An exposed β-strand poses a chemical problem: its backbone offers hydrogen bonds, but a partner must also accommodate the mixture of charged and nonpolar side chains around it. The target here, a Legionellaceae protein annotated as required for attachment to host cells, presents such a strand beside a loop and a helix. All structures and changes in binding below come from computation, not measurement.

Target: MTSNQHATWVLITDSNDCRIYQYIKKPHQLTLIKEIKHPENKLRDTDLTSDKPGHYGTSSSARGAFSQQTDPKEIKIEDFSRSIAKELDSDRNTNAYEKLIVIAPPHMNGLLFQHINKHVKELITHNIEKDLLHLKEHELLEFLHTHL

Starting design, a 73-residue minibinder: SEEEIERQAEEVIREVKKKGKVILKRPLRYQAFAESVAIRAKERMRKEGYDLQPLAIIDPMKNTITIIFTLKQ

Here is the predicted structure of the unmutated complex.
């Protein structure tokens, strides 16, 4: 091909897992380019549901503490968003995509936008604040066909 | 095997303590094994008071998994 085909990437992420697809509108196709994740999330999900005897000493009813930047969970999610932002900028520098569609639930979306630079932001054509990572590829393709 | 997971986790720990960052690259068929190594290394380092941050990047076109280990301060 003599042109770069105006490559469009679809980034779908939550706080733990990120998938990046190349989207071709005609003929409506998705090709998985890469997946980015924290391997330890399998263990952490199990840990989060486990019984922890130390909880009875903490009063979490204090809603005013919800904005603390030292929350370990929030730090992990922020670090993940920084890693994604770094990959997107690296890929932009190699001209891997010209248009970017971002799909992420509101909190992760906000963190990601804090860390992506203006050059990546300028390539974002659609920003969809939904948790769609659980969709199968054909379901995602149907969603994109309907909403783009 | 568990023995090989432990051995490779030990190697990751030694190198990341030295260099602050380690990259483990494997064919994608070894994804579950590579992830197990990462989990083991993180757990062992946590018990020593270190915060090891593994990040997995899966590239289906190259058929690889890359795990980047970064020691957080």

The binder's second strand pairs with the target strand running from Leu32 to Lys37, while its second helix covers the target loop of His38, Pro39 and Glu40. Mutations are always in the binder. Each candidate is built from the running best, initially the starting design, and compared with it.

L55D replaces a leucine on the binder's pairing strand that rests against target Ile36 and Ser83. Against the target, it makes for a much worse predicted binder. No reliable complex emerges, probably because a carboxylate is costly to strip of water beside a nonpolar side chain.

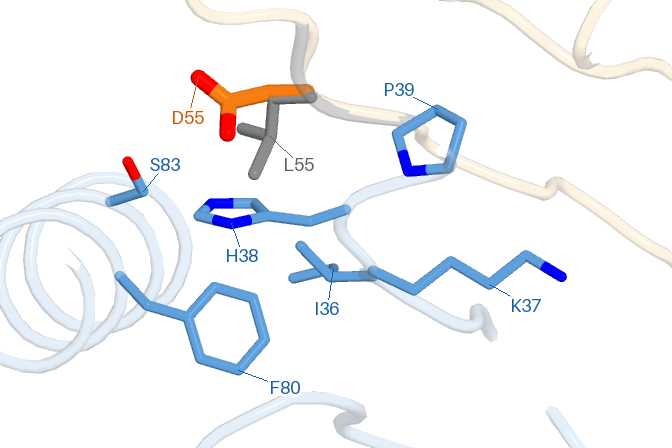
L55D overlaid on the earlier pose near target Ile36 and Ser83, with the old side chain gray, the new one orange and target residues blue. Dashes in these pictures mark polar contacts in a single prediction; the text follows the consensus of the predictions, so the two can differ.

Q31Y changes a glutamine in the binder's second helix that only grazes target Lys37. The variant is predicted to be strongly affinity-reducing. Its placement becomes uncertain; the ring may be too bulky, but so faint an original contact explains little.

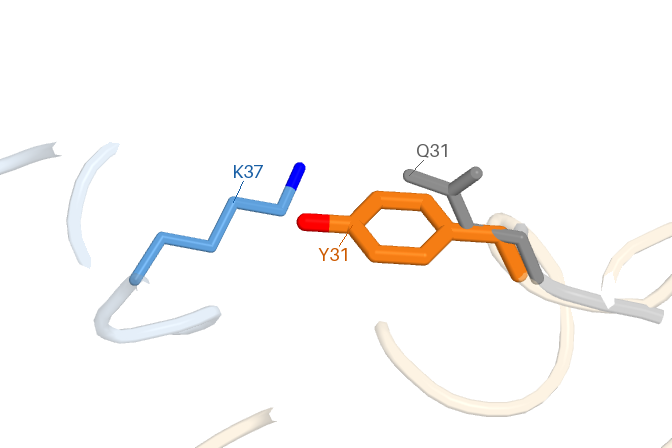
Q31Y overlaid on the earlier pose, with target Lys37.

E35K reverses the charge of a binder helix residue that forms salt bridges with target Lys37 and Lys42 and touches Pro39. The predicted effect is that binding gets much weaker. No dependable pose is found, plausibly because attraction to the target lysines turns into repulsion.

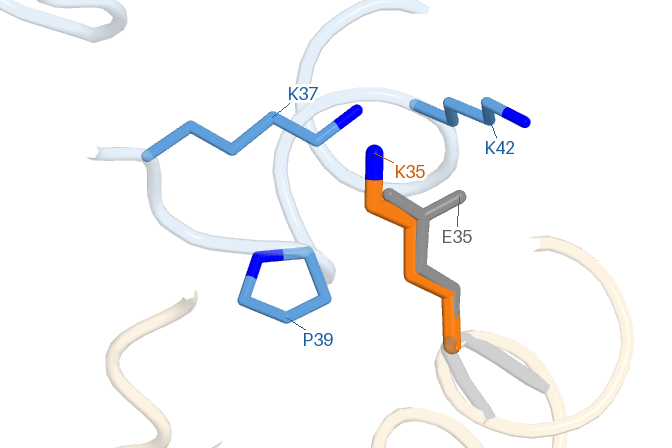
E35K overlaid on the earlier pose, with target Lys37, Pro39 and Lys42.

I58E alters a binder strand residue that lies against target Glu35 and hydrogen-bonds to it backbone to backbone. Introducing it sharply lowers predicted affinity. The binder has no settled position. Like charges may repel, and isoleucine's preference for strand geometry is also lost.

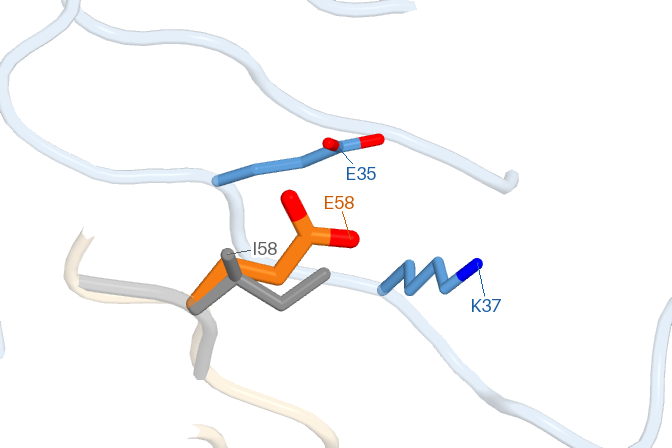
I58E overlaid on the earlier pose, with target Glu35 and Lys37.

The next candidate combines E35M, I39T and L55F. Binder Glu35 pairs with the target lysines, Ile39 in the same helix touches target Pro39, Glu40 and Leu43, and Leu55 meets target Ile36 and Ser83. Together they make for a far worse modelled binder. Without a trustworthy complex, the lost charge, smaller helix residue and added ring cannot be separated.

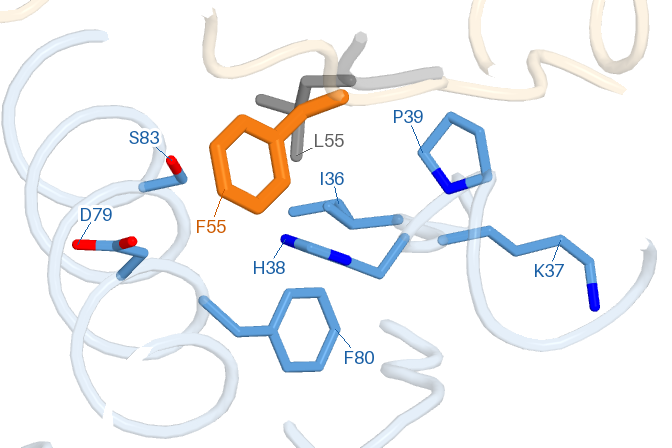
L55F among target residues including Ile36, Phe80 and Ser83.

I39R, P54V and A56G change the binder residues around target Pro39, which all three originals touch; Ala56 also contacts target Lys37 and bonds to its backbone. The variant is computed to be affinity-reducing. Binder Arg39 only brushes target Glu40, Val54 still meets Pro39, and Gly56 retains just the backbone bond. Thinner nonpolar cover may outweigh a new hydrogen bond from binder Gln53 to target Asp79.

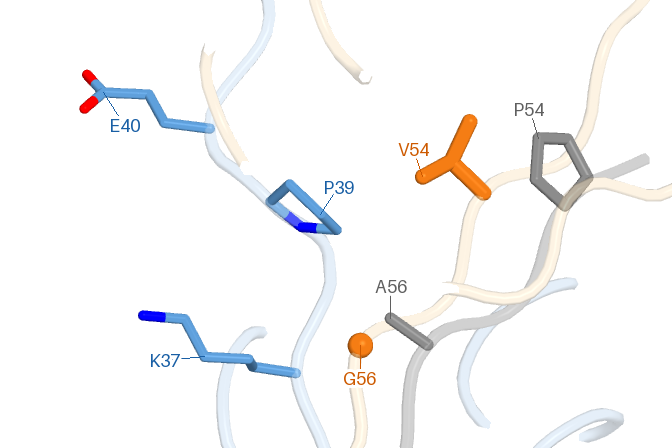
A56G and P54V, with target Lys37, Pro39 and Glu40.

L55W puts a large ring in place of the binder leucine beside target Ile36 and Ser83. Binding is expected to get much weaker. Tryptophan keeps both partners, and binder Pro54 gains a backbone hydrogen bond to target His38, but binder Ala56 loses its side-on contact with target Lys37. The bulk may shift the paired strands, suggesting that size matters here as well as polarity.

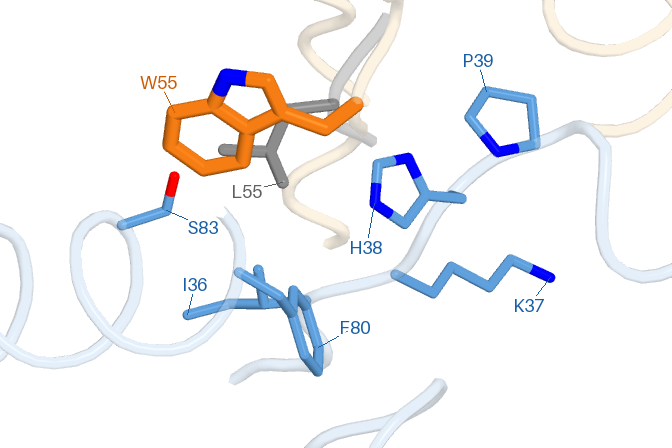
L55W among target residues including Ile36, Lys37 and Ser83.

A38V enlarges a binder helix alanine that sits against target Pro39. Introducing it lowers computed affinity. Valine still touches the proline, but neighbouring binder Ile39 no longer does. The branched side chain, also less suited to a helix, may hold the target loop away.

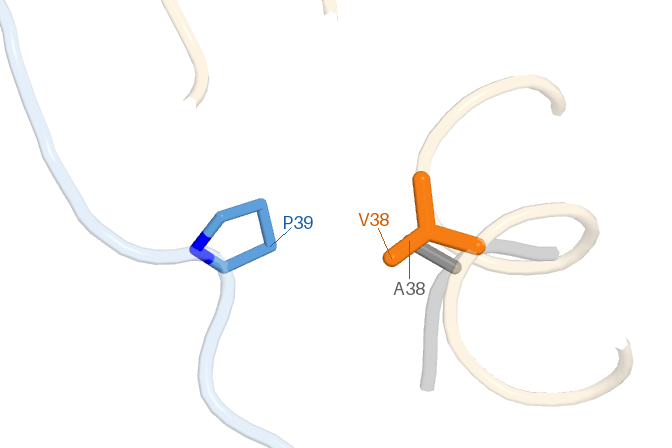
A38V beside target Pro39.

Q53S shortens a binder strand residue in faint contact with target His38, Glu40 and Asp79. Against the target, it makes for a better predicted binder. Serine only skims His38, while binder Pro54 gains a backbone hydrogen bond to that histidine. A smaller side chain may let the strand settle, although the same bond appeared with L55W and so cannot guarantee a gain. Q53S is carried forward in the new running best.

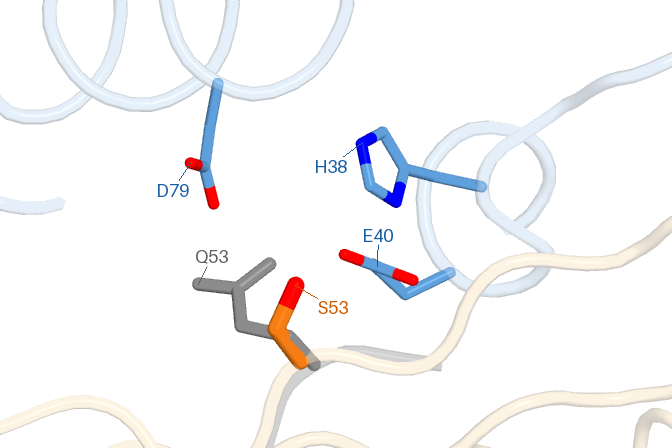
Q53S, with target His38, Glu40 and Asp79.

I39V, P60L and K72L come together. Binder Ile39 covers target Pro39, Glu40 and Leu43, loop residue Pro60 touches target Leu32, and Lys72, on the third strand, now only grazes target Asp79. The combination is predicted to be strongly affinity-reducing. The binder adopts a different pose, with Leu60 against target Ile124 and backbone-bonded to Thr125, while Val39 and Leu72 find no lasting partner. The contacts do not reveal which mutation drives the move.

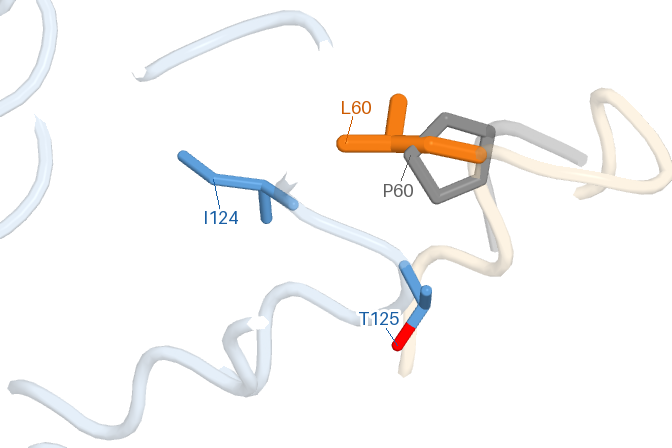
P60L with target Ile124 and Thr125, the earlier binder overlaid on the variant's pose.

A56V, I57M and D59E all lie on the binder's pairing strand. Ala56 meets target Lys37 and Pro39, Ile57 meets Lys34 and Glu87, and Asp59 brushes Ile33. The predicted effect is weaker binding. Val56 keeps its contacts and Met57 adds target Ile36, but binder Glu35 and Ile39 lose target Pro39, and binder Lys42 nears the like-charged target Lys76. A bulkier strand may be displacing the binder's helix.

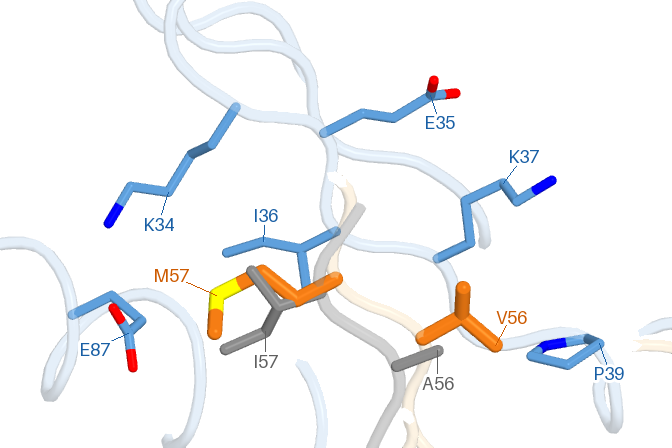
A56V and I57M, with target residues including Lys34, Ile36, Lys37 and Pro39.

I58K places a positive charge where the binder's isoleucine lies against target Glu35. Introducing it greatly lowers predicted affinity. Yet the lysine keeps the backbone bond and adds a salt bridge to that glutamate, so the contacts do not explain the loss. Since both charges fare badly here, isoleucine's branched, nonpolar shape probably matters more than charge pairing.

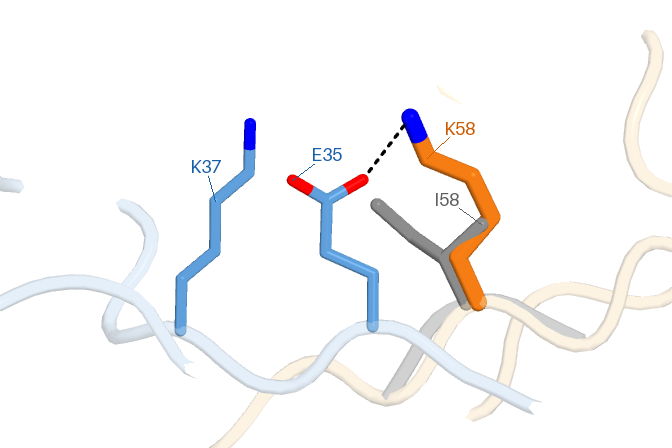
I58K, with target Glu35 and Lys37.

E35K, L55H and P60L follow. In the running best, binder Glu35 pairs with target Lys37, Leu55 touches target Ile36, Phe80 and Ser83, and Pro60 touches target Leu32. The trio makes for a much worse modelled binder. The salt bridge disappears, and His55 hydrogen-bonds to Ser83 but leaves Ile36 and Phe80. These losses probably outweigh a new backbone bond from Leu60 to target Ile33.

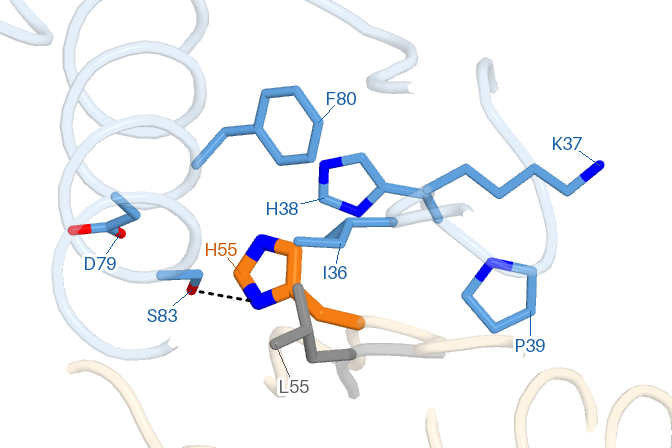
L55H among target residues including Ile36, Phe80 and Ser83.

P54M, L55N and A56V rewrite a stretch of binder strand that bonds to target Lys37 and His38 and covers Ile36, Pro39 and Phe80. The variant is computed to be strongly affinity-reducing. No credible pose remains. A polar residue at binder position 55 is a plausible cause, given L55D, but is not isolated here.

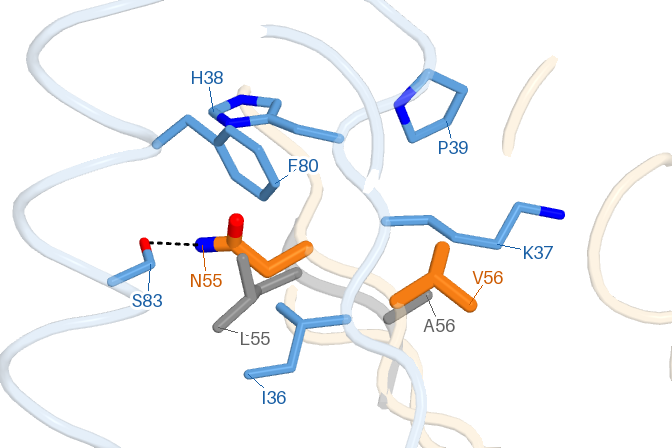
L55N and A56V, with target residues including Ile36, Lys37, Pro39 and Phe80.

S53N, A56W and I58K change the binder serine that skims target His38 and the residues backbone-bonded to target Lys37 and Glu35. Binding is expected to get far weaker. The complex cannot be placed with any assurance. I58K was already damaging alone, so any crowding from the tryptophan remains conjecture.

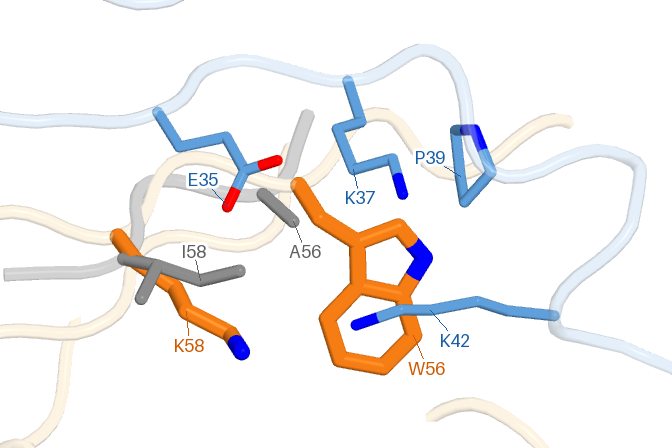
A56W and I58K, with target Glu35, Lys37, Pro39 and Lys42.

K72L, now alone, replaces the binder lysine that grazes target Asp79. Introducing it keeps predicted affinity about the same. Leucine is similarly distant from the aspartate, and binder Leu55 picks up target His38. The lysine's charge seems to contribute little in this design, and the running best is unchanged.

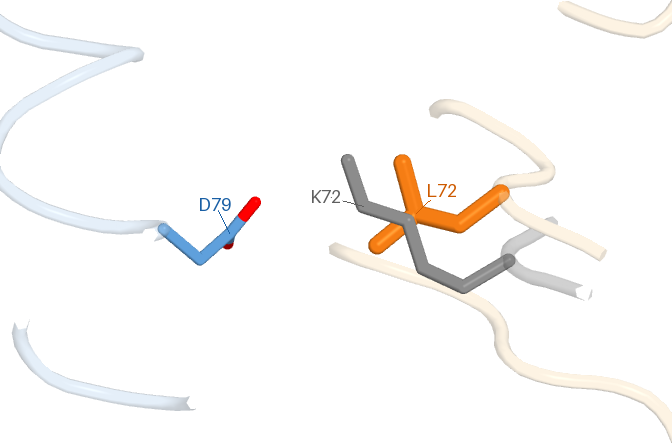
K72L near target Asp79.

I39V, P60R and N63G form another combination. Binder Ile39 covers target Pro39, Glu40 and Leu43, Pro60 touches target Leu32, and Asn63, on the third strand, has no lasting partner. Together they make for a better predicted binder. Val39 retains only Glu40, and Gly63 stays clear of the target. Arg60 touches target Leu32 and Ile33, bonds to the Ile33 backbone and forms a salt bridge with target Glu35, while binder Met61 also reaches Ile33.

Removing proline frees a backbone NH, which may extend the strand pairing. Leu60 made the same bond in a much poorer candidate, however, and none of these three mutations is tested alone, so the credit stays with the set. All three are carried forward.

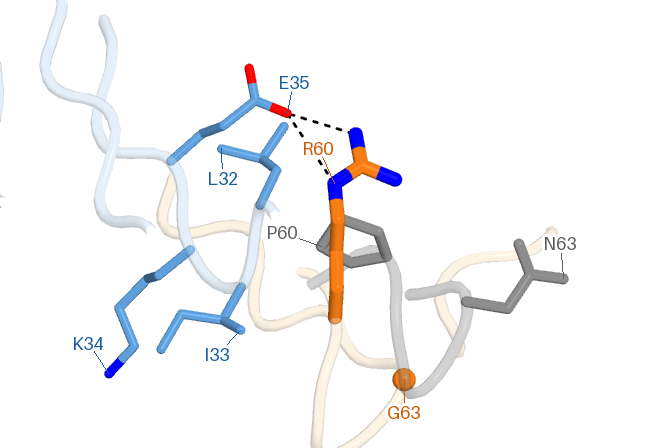
P60R and N63G, with target Leu32, Ile33, Lys34 and Glu35.

The overall best carries I39V, Q53S, P60R and N63G. It is predicted to bind far better than the starting design, with a confidently modelled interface.

Final design: SEEEIERQAEEVIREVKKKGKVILKRPLRYQAFAESVAVRAKERMRKEGYDLSPLAIIDRMKGTITIIFTLKQ

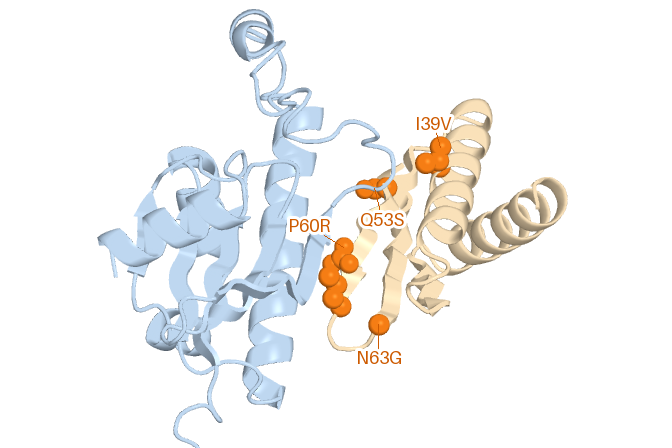
The whole final complex, with the target pale blue, the binder pale orange and side chains that differ from the start as orange spheres.

The predictions favor a binder that pairs along the target strand, with backbone bonds from binder positions 56, 58 and 60 to target Lys37, Glu35 and Ile33, and from Pro54 to target His38. Binder position 55 does best as leucine, a medium nonpolar side chain against target Ile36 and Phe80; aspartate and tryptophan each fare badly. Position 58 favors isoleucine over either charge, even one that forms a salt bridge.

Around target Pro39, the predictions favor compact binder residues: alanine over valine at 38, serine over glutamine at nearby 53 and, on evidence only from combinations, alanine at 56. Binder position 35 does better as glutamate than as lysine, although its salt bridges are absent from the final model. Arginine at 60, reaching target Glu35, is favored in company with Val39 and Gly63, and position 72 tolerates leucine. The changes to avoid are tyrosine at binder position 31, positive charge facing the target lysines, and extra bulk or charge at the centre of the paired strands.